# Shaping a minibinder against a HicA family toxin

The target is a bacterial addiction module toxin of the HicA family: MPSIPRRVIEASLLIKGFVKEDGTHHCYFHHEYKGKRTGSYTYTSHGSGFKEYDDNLLNQMKKQLRLKRFGEVRDLLKCPMTKDLYNEKLREDGLID

The starting design is a 63-residue minibinder: DELEELADVAEIVTSGFNSNVRNFRRAVERGDRAGAERYLSQAEDYLAAFKWVFEDIRKELAQ

A model of the two together, with the target as the first chain:
């Protein structure tokens, strides 16, 4: 599968209800629902070697994002998974109310 | 080029926002208030991404 540019991932996370928290080496994105952190999160690295994320890097995000299938990771970090659909998936899995 | 990458991201964010605004307008035209509210909400989700990408573009232009 094609890699996803880091900047596209970061923009998508902001669109999908994640809140950014900058650090020295990493930028963390914490998912929120109704003003509260849900426990889903991921991070991106600032280094020049992390300009694009291949399937291996994206698959490492799967557990952090609490998604069951790799294809869902790509759907969230690009399209077509919306903020509301991601919230519904977490609700269906009993992870949020 | 970092600035070129950020310009590409800005276009991607803009395209998604515009699609939702177009769908909002169409929902209003057909009297679909629930759909209009949904598309407005989806368009509003893009505001944080716009703020982020423009801030980064400004930083790159300042270097």
């Amino acid at each position: 599968m094609p890699s996803i540019p880091r900047r596209v991932i970061e923009a998508s996370l902001l669109i999908k209800g994640f809140v950014k928290e900058d650090g020295t080496h990493h930028c963390y994105f914490h998912h929120e629902y109704k003003g509260k952190r849900t426990g889903s999160y991921t991070y991106t690295s600032h280094g020049s070697g992390f300009k694009e994320y291949d399937d291996n890097l994206l698959n490492q995000m799967k557990k952090q994002l609490r998604l069951k299938r790799f294809g869902e990771v790509r759907d969230l970090l690009k399209c077509p998974m919306t903020k509301d659909l991601y919230n519904e998936k977490l609700r269906e899995d009993g992870l949020i109310d | 080029d970092e600035l070129e990458e950020l310009a590409d991201v800005a276009e991607i964010v803009t395209s998604g926002f515009n699609s939702n605004v177009r769908n909002f307008r169409r929902a209003v035209e057909r009297g679909d208030r629930a759909g209009a509210e949904r598309y407005l909400s989806q368009a509003e989700d893009y505001l944080a991404a716009f703020k982020w990408v423009f801030e980064d573009i400004r930083k790159e232009l300042a270097q």

The site is mostly helical, spanning target Arg7, Val8, Glu10, Ala11, Ser12, Leu14, Ile15 and Lys83. The target also presents Lys20 on a strand, and Lys51, Lys78 and Thr82 in loops. Two binder helices lie against this surface.

The binding verdicts rest on modelled interfaces, so structures and outcomes alike are computed, not measured. Each round compares a variant with the baseline, the best design so far, and swaps carry forward only if they improve on it.

## Round 1: L6Q

Binder Leu6, in helix 1, rests against target Arg7. Would the L6Q variant be preferred over the baseline?

Result: No, the baseline is predicted to bind far better. The variant has no reliable modelled pose. Glutamine's polar amide probably suits the hydrocarbon stem of arginine less well than leucine does.

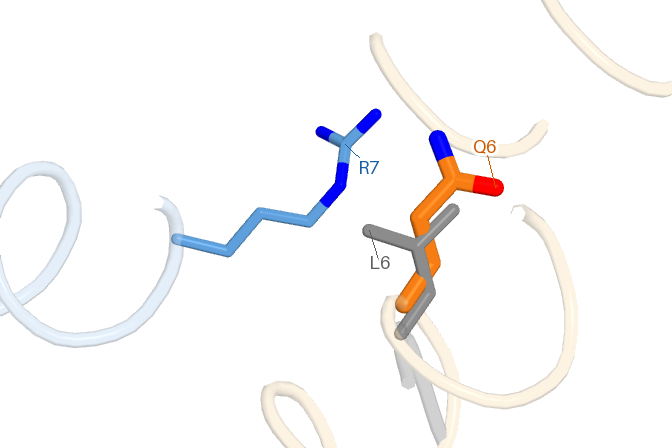
L6Q beside target Arg7, with the old side chain gray, the new one orange and the target residue blue. In every panel, a dashed line is a polar contact in that particular model; the text follows the consensus of the predictions, so the two can differ.

## Round 2: E2K and D56L

Binder Glu2 in helix 1 and Asp56 in helix 2 each form a salt bridge with target Arg7. Is the E2K/D56L variant worth synthesizing for tighter binding?

Result: No, it is expected to bind far worse. It cannot be placed with confidence. Both acids vanish and lysine may repel the arginine, though the two effects cannot be separated.

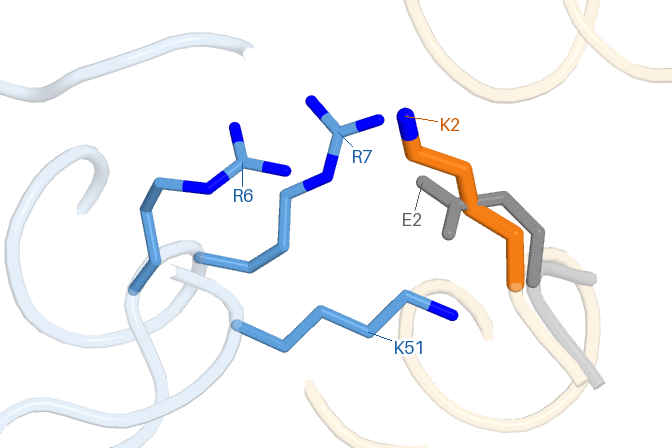
E2K overlaid on the baseline pose, with target Arg6, Arg7 and Lys51.

## Round 3: E2N and A49L

Binder Glu2 pairs with target Arg7, while binder Ala49, in helix 2, sits against target Ile15. Does the E2N/A49L variant lose affinity?

Result: Yes, predicted affinity falls sharply. No dependable pose emerges. Asparagine lacks the charge for a salt bridge, and leucine may crowd a space sized for alanine; either could be responsible.

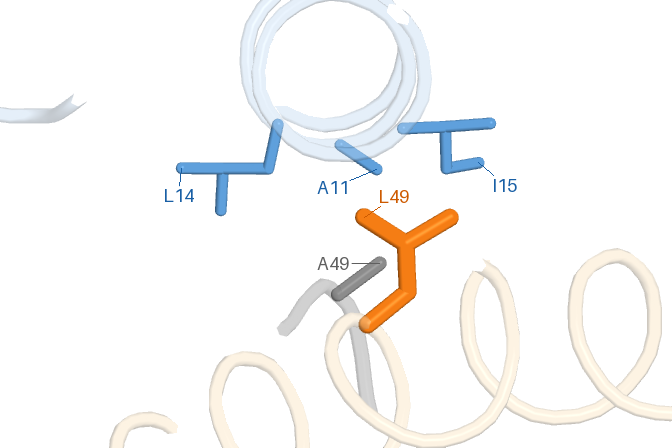
A49L overlaid on the baseline pose, with target Ala11, Leu14 and Ile15.

## Round 4: L6E and Y46V

Binder Leu6 touches target Arg7, and binder Tyr46, in helix 2, leans on target Ile15. Could L6E with Y46V weaken the interaction?

Result: Yes, the pair is predicted to weaken it greatly. The binder's placement becomes uncertain. Glutamate's charge might suit the arginine, but both swaps remove nonpolar surface, which may matter more.

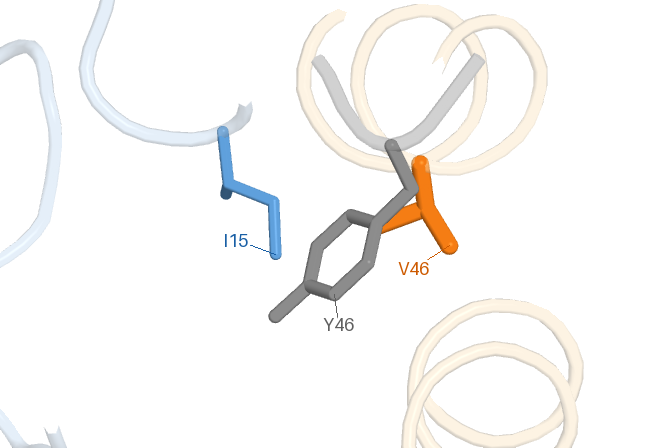
Y46V overlaid on the baseline pose, with target Ile15.

## Round 5: V13L and W52T

Binder Val13, in helix 1, grazes target Ala11. Binder Trp52, in helix 2, spreads across target Arg7, Glu10, Ala11, Leu14 and Lys20. Would V13L with W52T be preferred over the baseline?

Result: No, the predictions strongly favor the baseline. The variant finds no convincing pose. Threonine is probably too small to replace the broad indole ring, although V13L may contribute.

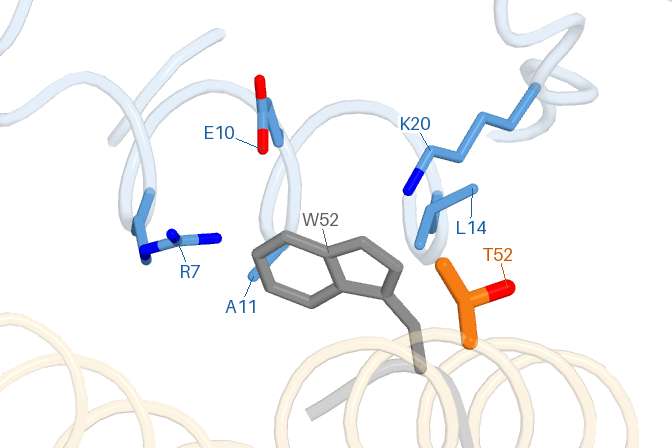
W52T among target Arg7, Glu10, Ala11, Leu14 and Lys20.

## Round 6: A7R and W52Y

Binder Ala7, in helix 1, makes no consistent target contact, whereas binder Trp52 covers the patch around target Ala11. Is the A7R/W52Y variant worth making for tighter binding?

Result: No, its computed binding is far worse. Its pose is unresolved. The smaller ring or the added positive charge could be at fault, and this round alone cannot say which.

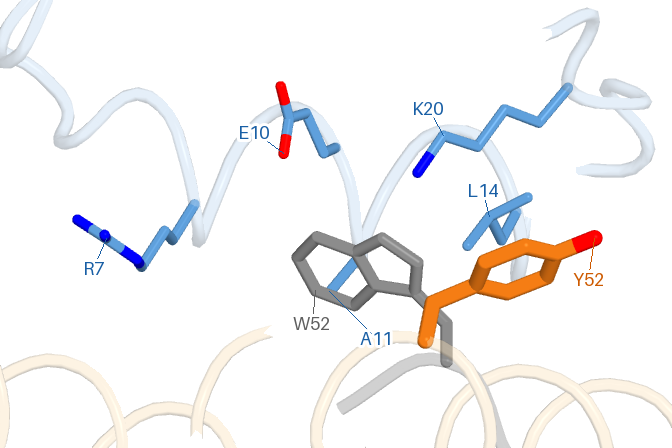
W52Y from the double swap, with target Arg7, Glu10, Ala11, Leu14 and Lys20.

## Round 7: W52Y

Here only binder Trp52 changes, over the same target patch. Does the W52Y variant lose affinity?

Result: Yes, the predicted loss is large. Again there is no trustworthy pose, so W52Y is damaging without A7R. An aromatic side chain is apparently not enough; the site seems to need the breadth of tryptophan's fused rings.

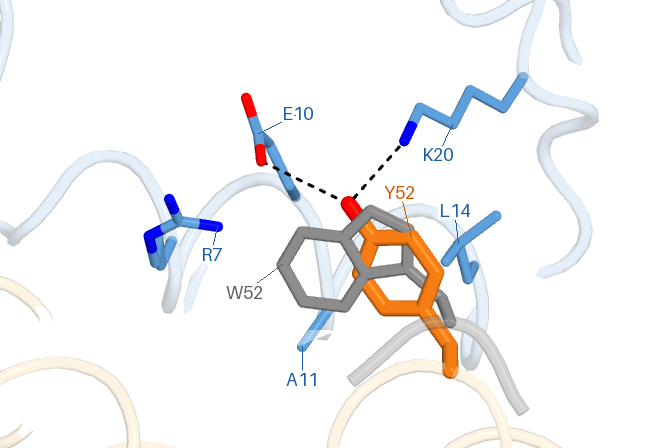
W52Y with target Arg7, Glu10, Ala11, Leu14 and Lys20.

## Round 8: A48M

Binder Ala48, in helix 2, only brushes target Leu14. Could A48M weaken the interaction?

Result: Yes, weaker binding is predicted. Despite its length, methionine makes no lasting contact with the target. Its flexible chain may fail to settle against the leucine.

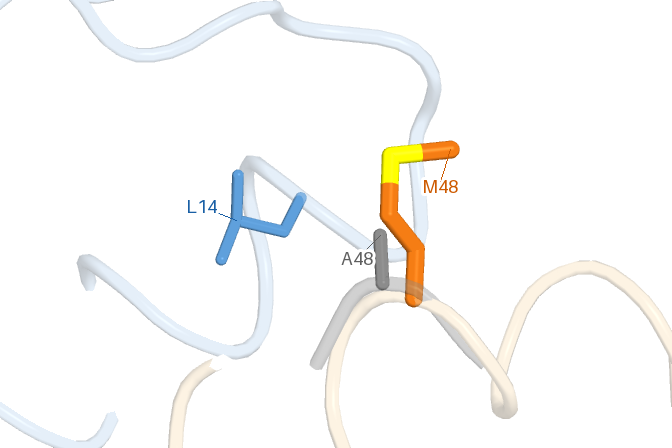
A48M beside target Leu14.

## Round 9: V9A and D45V

Binder Val9, in helix 1, lies against target Arg7. Binder Asp45, in helix 2, touches target Ile15 and Lys83, forming a salt bridge with the latter. Would V9A with D45V be preferred over the baseline?

Result: No, the baseline is expected to bind much better. The variant cannot be positioned reliably. Reduced packing on the arginine, the missing salt bridge, or both may explain this.

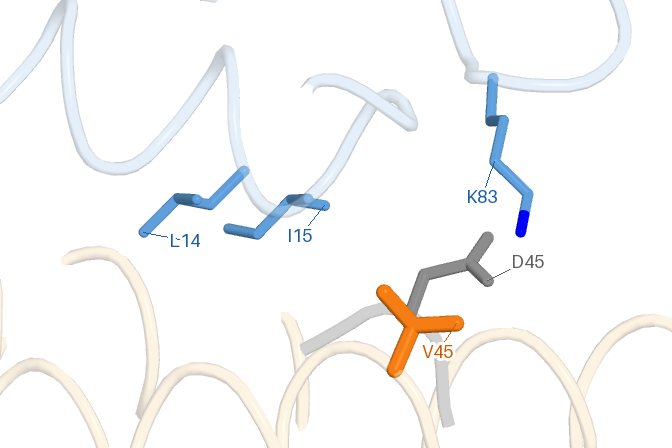
D45V with target Leu14, Ile15 and Lys83.

## Round 10: I12F

Binder Ile12, in helix 1, just reaches target Val8. Is the I12F variant worth synthesizing for tighter binding?

Result: Probably not; predicted binding is about the same, so the baseline stays. The new ring packs against target Val8, Ala11, Ser12 and Lys78, and the pose shifts. Binder Glu5 gains a salt bridge to target Arg7, and binder Gln42 meets target Thr82. However, binder Asp45 loses its packing against target Ile15 and Lys83, as does binder Trp52 against target Arg7. The gains and losses plausibly cancel.

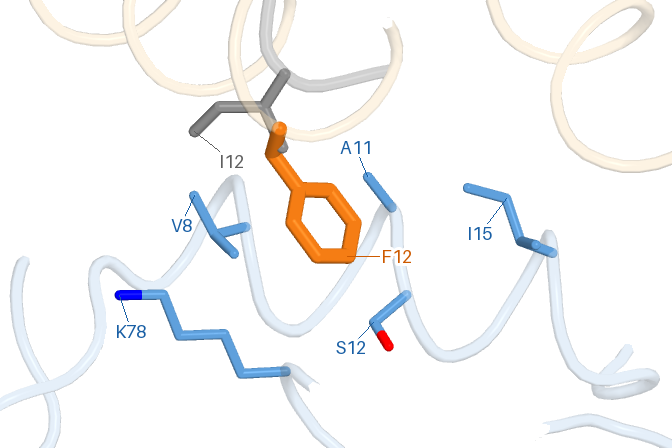
I12F with target Val8, Ala11, Ser12, Ile15 and Lys78.

## Round 11: E5Y and V9Q

In helix 1, binder Glu5 skims target Lys51, and binder Val9 rests on target Arg7. Does the E5Y/V9Q variant lose affinity?

Result: Yes, computed affinity drops steeply. No clear pose is found. Removing an acid near basic target residues could hurt, as could making a nonpolar contact polar.

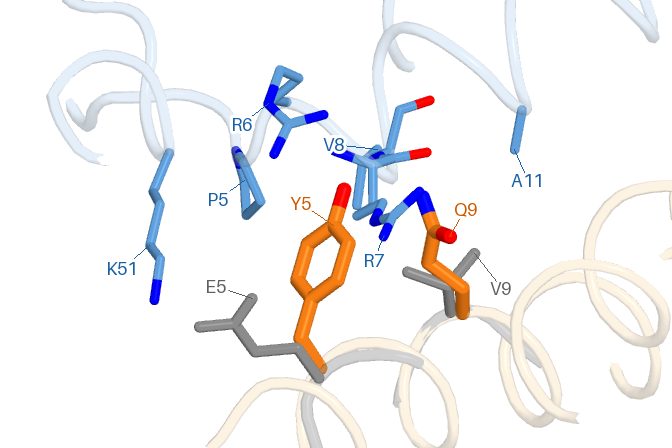
V9Q and E5Y overlaid on the baseline pose, with target Pro5, Arg6, Arg7, Val8, Ala11 and Lys51.

## Round 12: L6Y

Binder Leu6 packs against target Arg7. Could L6Y weaken the interaction?

Result: Yes, a much weaker interaction is predicted. The modelled placement is unreliable. Tyrosine can stack on arginine, but its rigid ring may not fit here. Together with L6Q, this suggests that both leucine's shape and its nonpolar character matter.

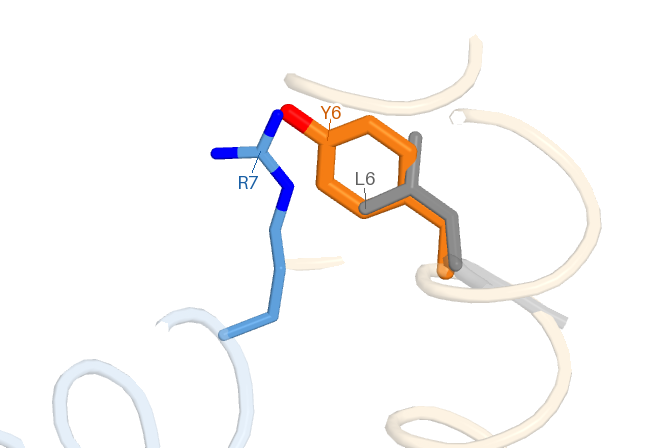
L6Y beside target Arg7.

## Round 13: E2G and D45M

Binder Glu2 and Asp45 form salt bridges with target Arg7 and Lys83, respectively. Would E2G with D45M be preferred over the baseline?

Result: No, modelled binding is far better for the baseline. The variant has no well-defined pose. Neither replacement can pair with a positive charge, and glycine may also fray helix 1, but neither swap can be singled out.

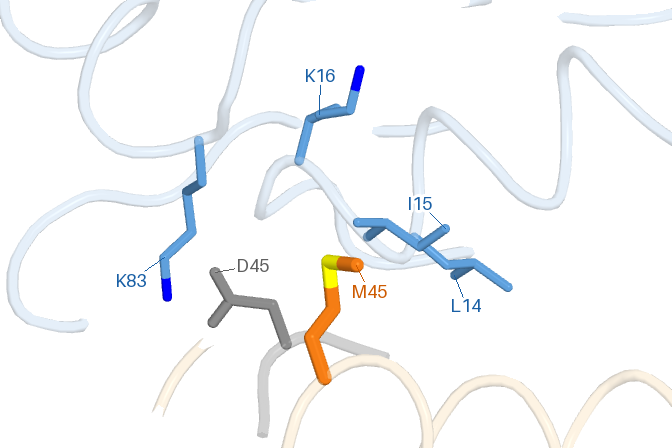
D45M overlaid on the baseline pose, with target Leu14, Ile15, Lys16 and Lys83.

## Round 14: D45W and A49G

Binder Asp45 and Ala49 both touch target Ile15, and the aspartate also pairs with target Lys83. Is the D45W/A49G variant worth making for tighter binding?

Result: No, it is predicted to bind much worse. Its contacts cannot be assigned with confidence. Tryptophan trades charge for bulk, while glycine removes a packing methyl group and may loosen helix 2. Either could cause the loss.

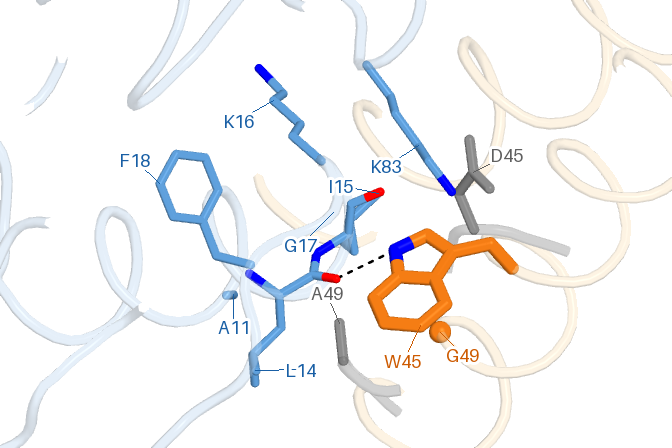
D45W and A49G with target Ala11, Leu14, Ile15, Lys16, Gly17, Phe18 and Lys83.

## Round 15: I12F and D56E

Binder Ile12 lightly touches target Val8, and binder Asp56 forms a salt bridge with target Arg7. Does the I12F/D56E variant lose affinity?

Result: No, predicted affinity rises greatly, and both swaps enter the baseline. Binder Phe12 packs against target Val8 and Lys78, while binder Glu56 keeps the salt bridge. Since I12F alone changes little, D56E makes the difference in this pairing. Glutamate's extra reach may let the ring settle without the contact losses of round 10. D56E is not tested alone, so whether it needs the ring is unknown.

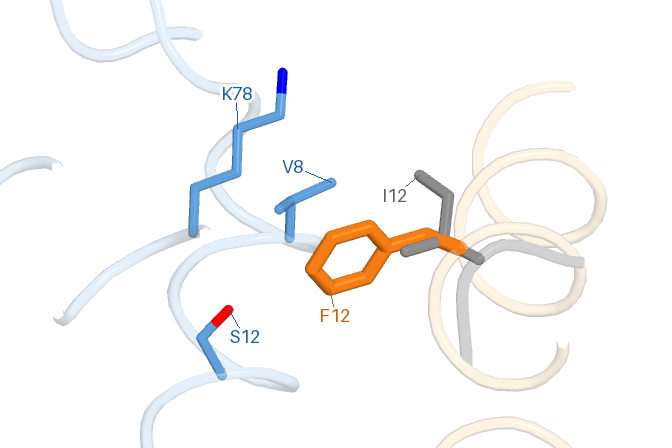
I12F with target Val8, Ser12 and Lys78.

## Round 16: A48V

In the new baseline, binder Ala48 still only grazes target Leu14. Could A48V weaken the interaction?

Result: Unlikely; it is predicted to strengthen it, and the swap is kept. Binder Val48 packs against target Leu14, and binder Gln42 gains contact with target Thr82. Compact, branched valine probably fills a gap that alanine leaves open and flexible methionine fits poorly.

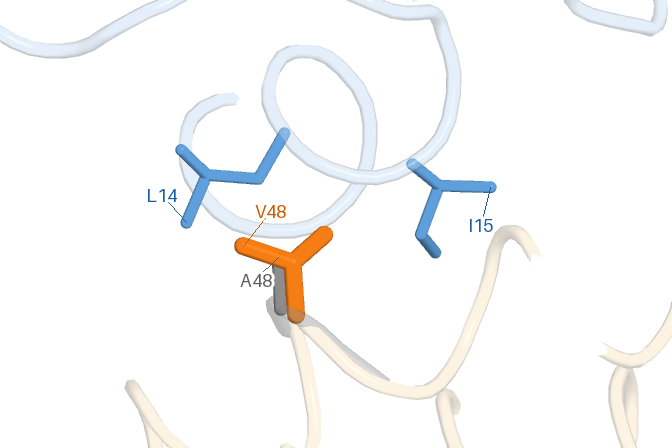
A48V with target Leu14 and Ile15.

## What does this target want from a binder?

The best design carries I12F, A48V and D56E. It has a confidently modelled interface and is predicted to bind far better than the start.

Its sequence is: DELEELADVAEFVTSGFNSNVRNFRRAVERGDRAGAERYLSQAEDYLVAFKWVFEEIRKELAQ

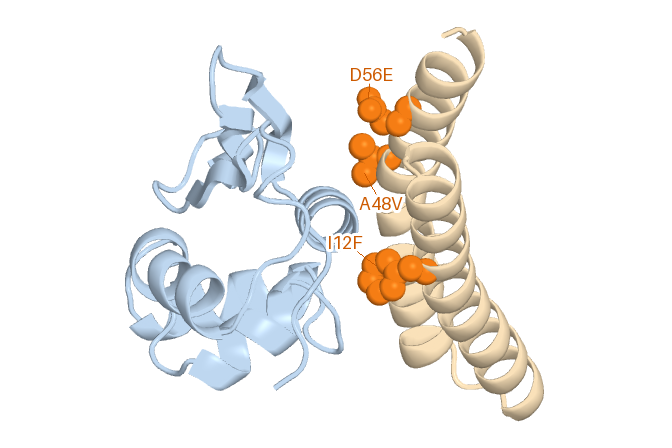
The final complex, with the target pale blue, the binder pale orange and the I12F, A48V and D56E side chains as orange spheres.

The predictions favor surrounding target Arg7 with both charge and packing: glutamates at binder positions 2 and 56, with nonpolar Leu6 and Val9 alongside. Binder Glu2 and Glu5 also pair with target Lys51, and binder Asp45 with target Lys83. Support for these acids and for Val9 comes from contacts and combined swaps, so their individual importance is less certain.

Along the target helix, the predictions favor closely fitted hydrophobic side chains. Broad binder Trp52 covers target Arg7, Glu10, Ala11 and Leu14, and compact binder Val48 meets that same leucine. Binder Tyr46 and small Ala49 rest on target Ile15. Binder Phe12 suits target Val8 and Lys78 when accompanied by binder Glu56.

In the binder, the predictions argue against a smaller side chain at position 52, glutamine or tyrosine at 6, methionine at 48, and combinations that strip away the acids facing the target's positive charges.